The target was DNA ligase from an unclassified Caballeronia: MLLSLEAADLMHGIPAPGPFSREGWIFEVKYDGYRALVRKVGSSVDLISRNGKSLNEHFPEVVAAVADIPGSFSWDAELTVDDGTGRTSLERLQRRTRSRHPLSLHAAATEDPARIYVFDMLAWGHHDMRRMRLFDRKAMLRESFADTMVIVYVDGIEEQGELAFERAARFNLEGVMAKRLKAPYSAGYTRDWLNVKNPNYGRATAPINWRPASAENENEASGTLPARLNRRSLP

The starting nanobody, numbered sequentially along its chain: EVKLVESGGGLVQPGGSLRLSCAASGSGADISIMGWYRQTPGKQRDLVADIFKSGITLYGDSVKGRFTISRDNTKNTVYLQMNSLKPEDTAVYYCYGLNRGRGRYWGQGTQVTVSS

Predicted structure:
């Protein structure tokens, strides 16, 4: 029997007092968009919002991209629309969900193409991965697909959370999520995920100072943000 | 143009053991996930075991504890050690590999028969 995950099964972080660095933790850029549970069974794809609503109708390009990934799986991801500077734009994302006519949906997908940033895998085939350590779940996720223009693996920095936060703050990003590498995936709020918010993050008033991903971030396939971090601890 | 070549099948008595091997060769033989499926006549292929390049393993429920999958990344070879074999394990065993950028590849299969 295939595992049937629902929005209520999603894990949520709690606030951290501030940036920190610690062995046994990984630090990932937080993308500003809609949380999405991505389920694929054979060729059938479901994009499920945090509230349990289907997103399929509004994001056909994402559905198509996921359908092309081999296998059956369930991913935990953030759905975004990036602006012309490579920053995520909640406003452009919200425009996508306001479009209701078929012609408007096609035009919106062309004007504001969406992307998913995938940071966890909860199921592979019929295997429930939630009891496995985060370290192992991310390793399996990384091995299961190659990045595309639409689907991007979220890497992180092990241990060096203050460095990760400094980079996120420099580019006026939402913050970082600190995650305990040995933790299982558990539904609801957990101390194993700590949200380290950037206090200066602003959508309307902050200056745009982000730079596109560059050669300094090595050979990233999608290259959207410089905070695409190394998979393991830095030397 | 990855080629998967299985070996090690055969006839064995119940309670016995066999070791299957599958070598990957050819251009693009960097295979992230390797594994074994099995098929009995009239049924679909069932997962036996997966092994990731990192060494993480997954097993089908009916073989857990009896079968062990392992992999030698320098040889692009996956092995399946099958212990405590039962008549229900009789099947054609297929090696497979997943190249995350190119899709899945299958071997031709090797027969395993468990009979007294």

All structures and binding outcomes here were computed, not measured.

## Mutant 1: R100→M

Swapping R100→M in the binder's CDR3 loop was predicted to weaken binding greatly. Arginine had hydrogen-bonded to the backbone of target R142 and rested against target E143 and F145. Methionine, long but unable to donate a side-chain hydrogen bond, gave no reliable pose, suggesting that arginine's charged tip mattered.

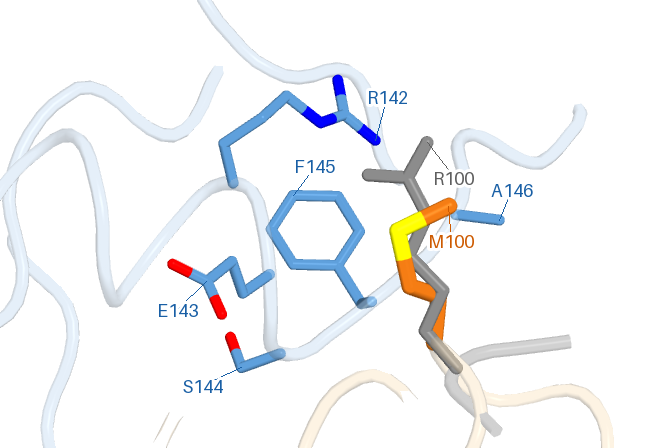
R100→M near target R142, E143 and F145, with the old side chain gray, the new one orange and target residues blue. Only one of the repeated predictions is pictured each time, with dashes for its possible hydrogen bonds; the text goes by what most predictions agree on, which may be fewer bonds.

## Mutant 2: S32→Y and S54→Y

Together, S32→Y in CDR1 and S54→Y in CDR2 badly underperformed the starting design in silico. Both serines had hydrogen-bonded to target E143. The mutant could not be placed with confidence, perhaps because bulky rings crowded that glutamate, though neither swap was tested alone.

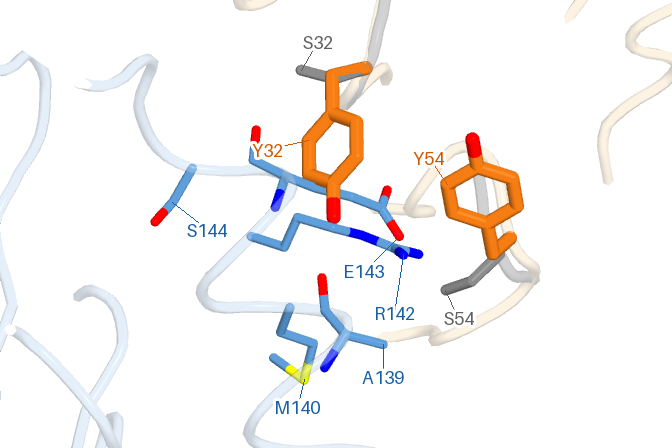
S32→Y and S54→Y, laid onto the earlier pose, around target M140, E143 and S144.

## Mutant 3: L58→M

The CDR2 swap L58→M was expected to hurt severely. Leucine had nestled against target W124, H127 and M140, whereas methionine yielded no dependable complex. Both are hydrophobic, so shape or flexibility may have mattered, but the contacts did not explain so large a loss.

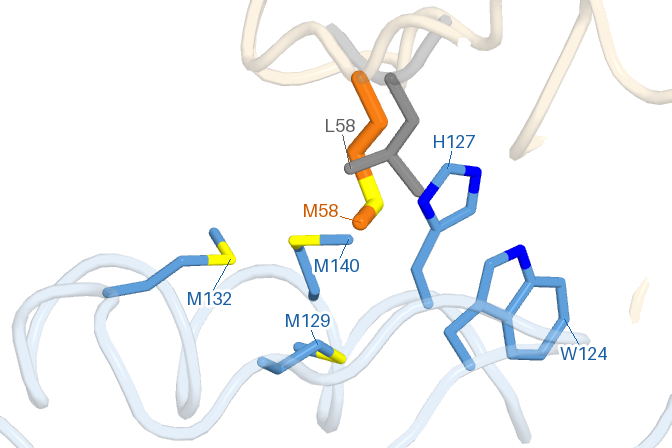
L58→M beside target W124, H127 and M140.

## Mutant 4: S54→Q and L58→I

With S54→Q and L58→I, the nanobody was predicted to bind worse. Isoleucine kept leucine's partners, and glutamine still hydrogen-bonded to target E143. However, the backbone at binder positions 53 and 54 lost its bonds to E143, a plausible cost despite a new contact between binder L98 and target S144.

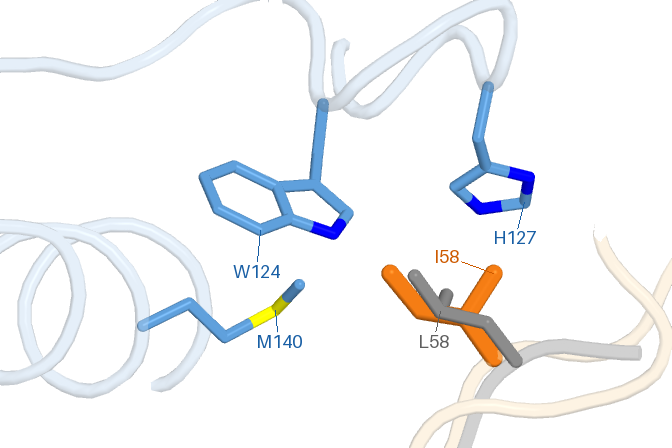
L58→I with target W124, H127 and M140.

## Mutant 5: R100→E

R100→E underperformed by a wide margin in silico. Glutamate could not donate arginine's hydrogen bond to the target R142 backbone, and it would have brought negative charge near target E143. Either might explain why no convincing pose emerged.

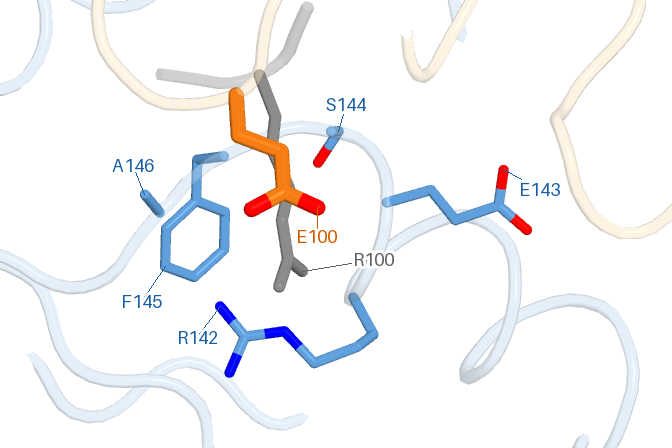
R100→E near target R142, E143 and F145.

## Mutant 6: L58→G

Predicted binding was far weaker after L58→G. Glycine removed the side chain that had covered target W124, H127 and M140, and the binder's placement became uncertain. That patch probably needed some bulk against it.

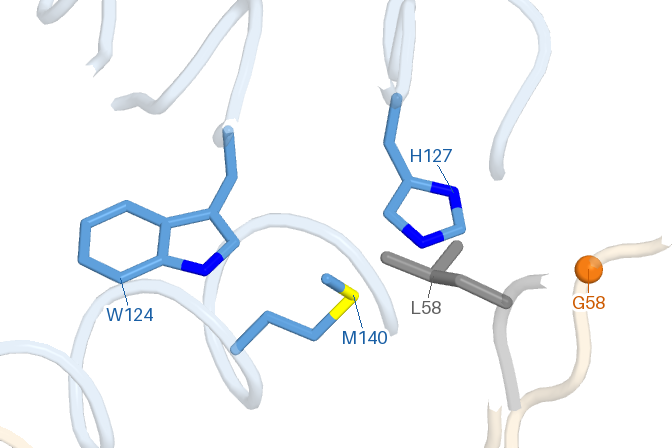
L58→G opposite target W124, H127 and M140.

## Mutant 7: S54→R and L58→H

Combining S54→R with L58→H was expected to hurt, leaving the starting design as the running best. In a shifted pose, arginine formed a salt bridge with target D136, and histidine met target S72, W124 and G125. Target E143 lost its hydrogen bonds to binder positions 53 and 54 and its contact with binder R100. The salt bridge apparently could not compensate.

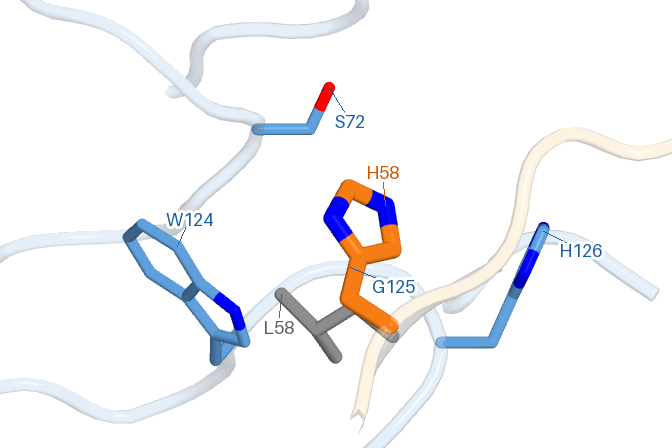
L58→H near target S72, W124 and G125, with the old binder laid onto the new pose.

## Mutant 8: R104→D

R104→D in CDR3 was predicted to strengthen binding and gave a new running best. Arginine had made no lasting target contact, while the shorter aspartate settled against P70 in a target loop. That contact may have helped, although the effects of size and charge reversal could not be separated.

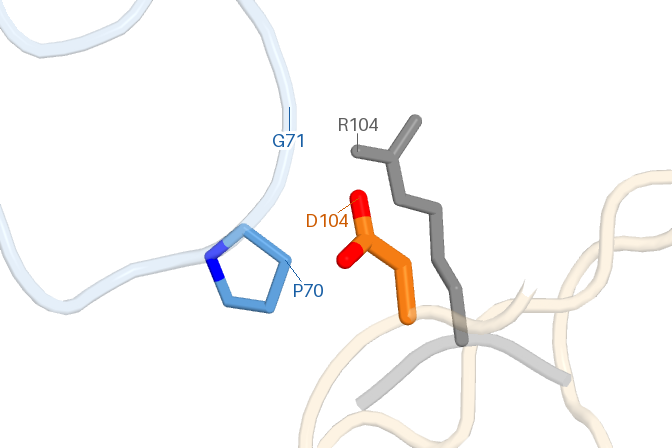
R104→D beside target P70 and G71.

## Mutant 9: K53→L and D104→E

K53→L in CDR2, paired with D104→E, left predicted binding about level, and neither swap was kept. Leucine preserved the hydrogen bond to target E143, understandably, since it came from the binder's backbone. Glutamate retained aspartate's charge and its contact with target P70.

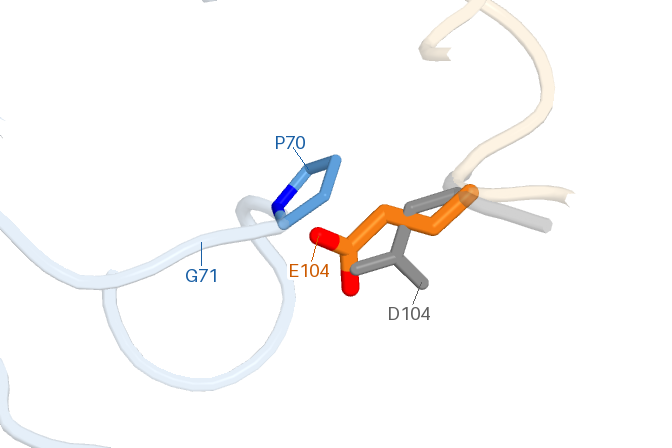
D104→E beside target P70 and G71.

## Mutant 10: S32→Y and K53→H

The mutant carrying S32→Y and K53→H underperformed the running best in silico. Histidine kept the backbone bond to target E143, but tyrosine only leaned on E143, without serine's hydrogen bond. That loss may have outweighed a new backbone bond between binder R100 and target A146.

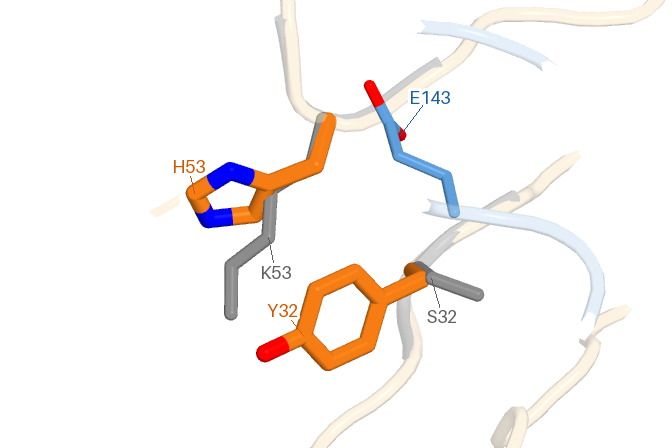
S32→Y and K53→H around target E143.

## Mutant 11: F52→R and S54→T

The CDR2 swaps F52→R and S54→T were expected to hurt greatly. Phenylalanine had lain against target W124, M140 and E143, with serine bonding to E143. No trustworthy pose remained. Charge on a largely nonpolar patch, or crowding by threonine's extra methyl, could have been responsible.

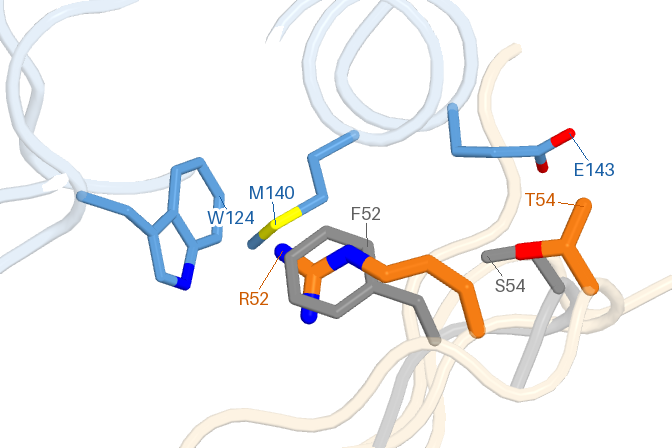
F52→R and S54→T near target W124, M140 and E143.

## Mutant 12: S32→D and F52→I

S32→D with F52→I was predicted to weaken binding. Aspartate gave up serine's hydrogen bond and put a like charge beside target E143, while isoleucine touched target A139 in place of W124. Binder K53 and S54 also lost their bonds to E143. New contacts with target M132 and S144 seemed insufficient to offset these changes.

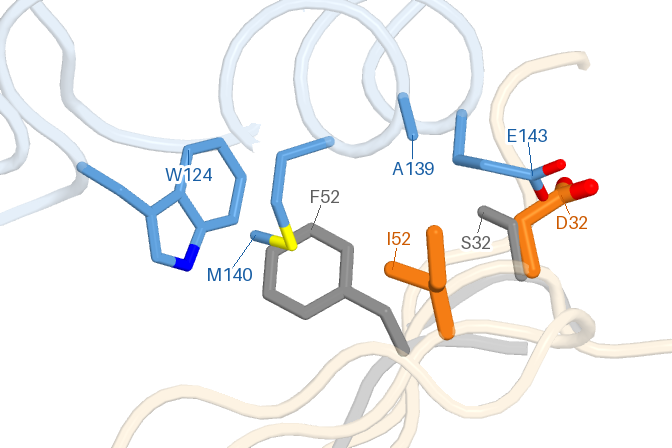
F52→I and S32→D among target W124, A139, M140 and E143.

## Mutant 13: D50→N and L58→I

The CDR2 pair D50→N and L58→I outperformed the running best in silico, and both were carried forward. Asparagine hydrogen-bonded to target W124 as aspartate had, and isoleucine still met target W124, H127 and M140, so the contacts did not explain the gain. Removing a charge beside a nonpolar surface may have made burial easier, but neither swap was isolated.

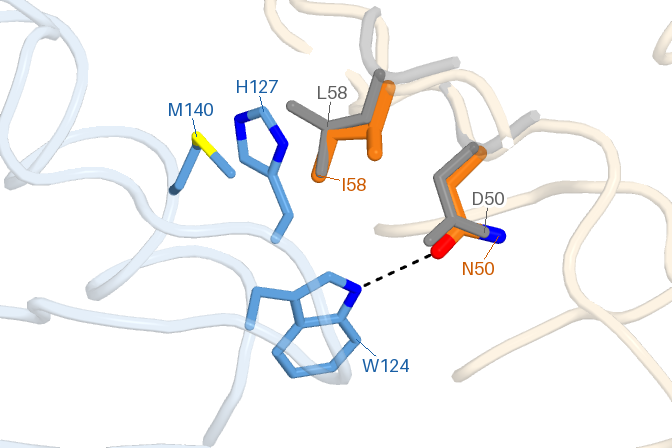
L58→I and D50→N by target W124, H127 and M140.

## Mutant 14: M34→W and G101→R

Adding M34→W in CDR1 and G101→R in CDR3 gave a design predicted to bind better, which became the running best. Before and after, binder position 34 had no persistent target contact and position 101 only grazed target A146. Binder R100 gained a hydrogen bond to the target F145 backbone, hinting at an indirect effect on loop shape.

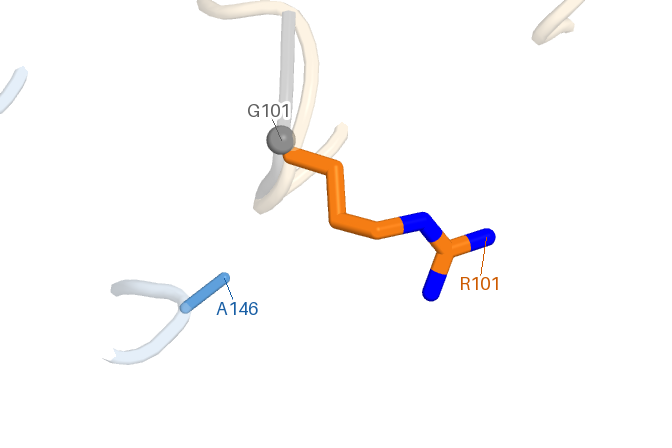
G101→R near target A146.

## Mutant 15: L98→Y and R100→F

Predicted binding became much worse with L98→Y and R100→F in CDR3. Leucine had touched target P70, and arginine had stretched along target E143, F145 and A146, bonding to the F145 backbone. No credible pose was found. Phenylalanine's inability to make that bond was a likely factor, while tyrosine's share stayed unknown.

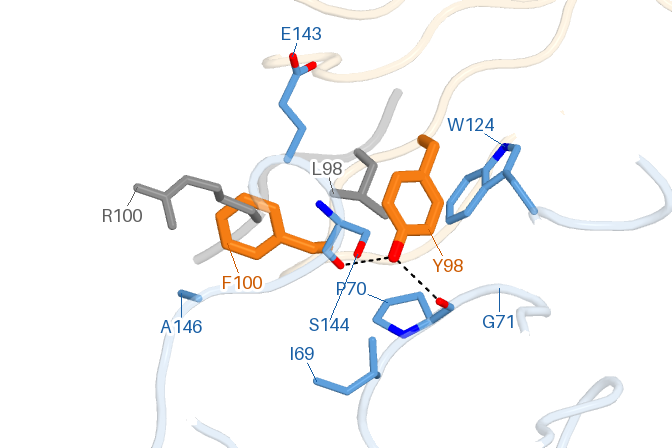
R100→F and L98→Y near target P70, W124, E143 and A146.

## Mutant 16: R100→W

R100→W heavily underperformed the running best in silico and was not kept. The binder again lacked a reliable placement. Tryptophan can donate a hydrogen bond, but its rigid, neutral ring probably could not reproduce arginine's reach to the target F145 backbone or its charge near target E143.

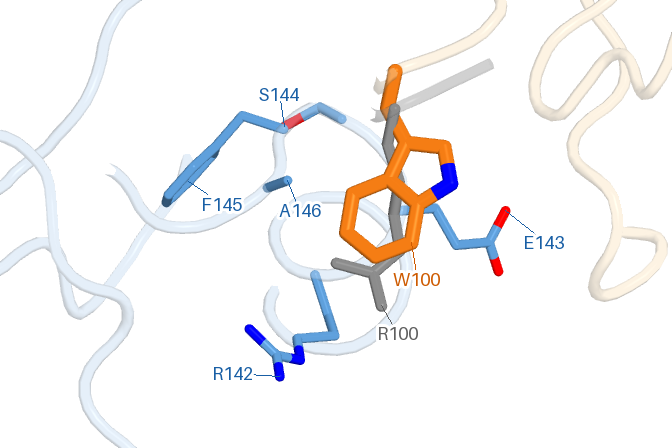
R100→W near target E143, F145 and A146.

## The overall best and what the predictions favor

Mutant 14, carrying M34→W, D50→N, L58→I, G101→R and R104→D, was the overall best. Its interface was confidently modelled, and it was predicted to bind far better than the start.

Its sequence: EVKLVESGGGLVQPGGSLRLSCAASGSGADISIWGWYRQTPGKQRDLVANIFKSGITIYGDSVKGRFTISRDNTKNTVYLQMNSLKPEDTAVYYCYGLNRRRGDYWGQGTQVTVSS

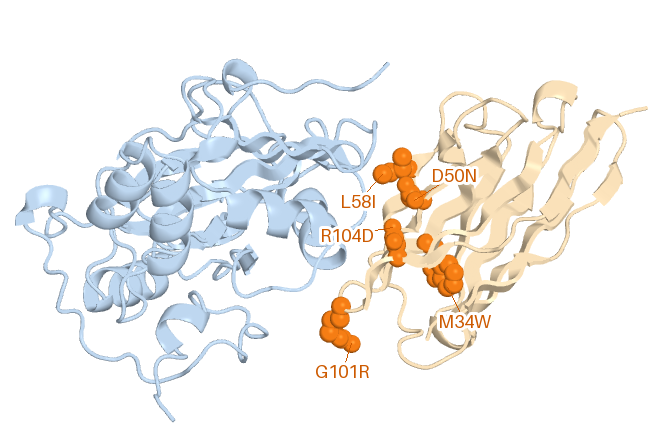
The final complex, with the target pale blue, the binder pale orange and side chains that differ from the start as orange spheres.

The predictions favor a binder that surrounds the target's helical E143 with hydrogen bonds, using small polar serines at 32 and 54 and the backbone at 53 and 54. The side chain at 53 appears more flexible in identity. Every mutant replacing either serine underperformed, although each carried a second swap.

Over target W124, H127 and M140, they favor well-fitted hydrophobic side chains: binder F52 and leucine or isoleucine at 58, alongside the untested I33 and I56, with N50 hydrogen-bonding to W124. Methionine and glycine at 58 are best avoided, as, less certainly, is replacing F52.

In CDR3, they favor an acidic residue over arginine at binder position 104, beside target P70. Binder R101 is supported only together with W34 in CDR1. Most consistently, they favor arginine at binder position 100, reaching the target backbone around R142 to F145, and disfavor acidic, aromatic or nonpolar replacements there.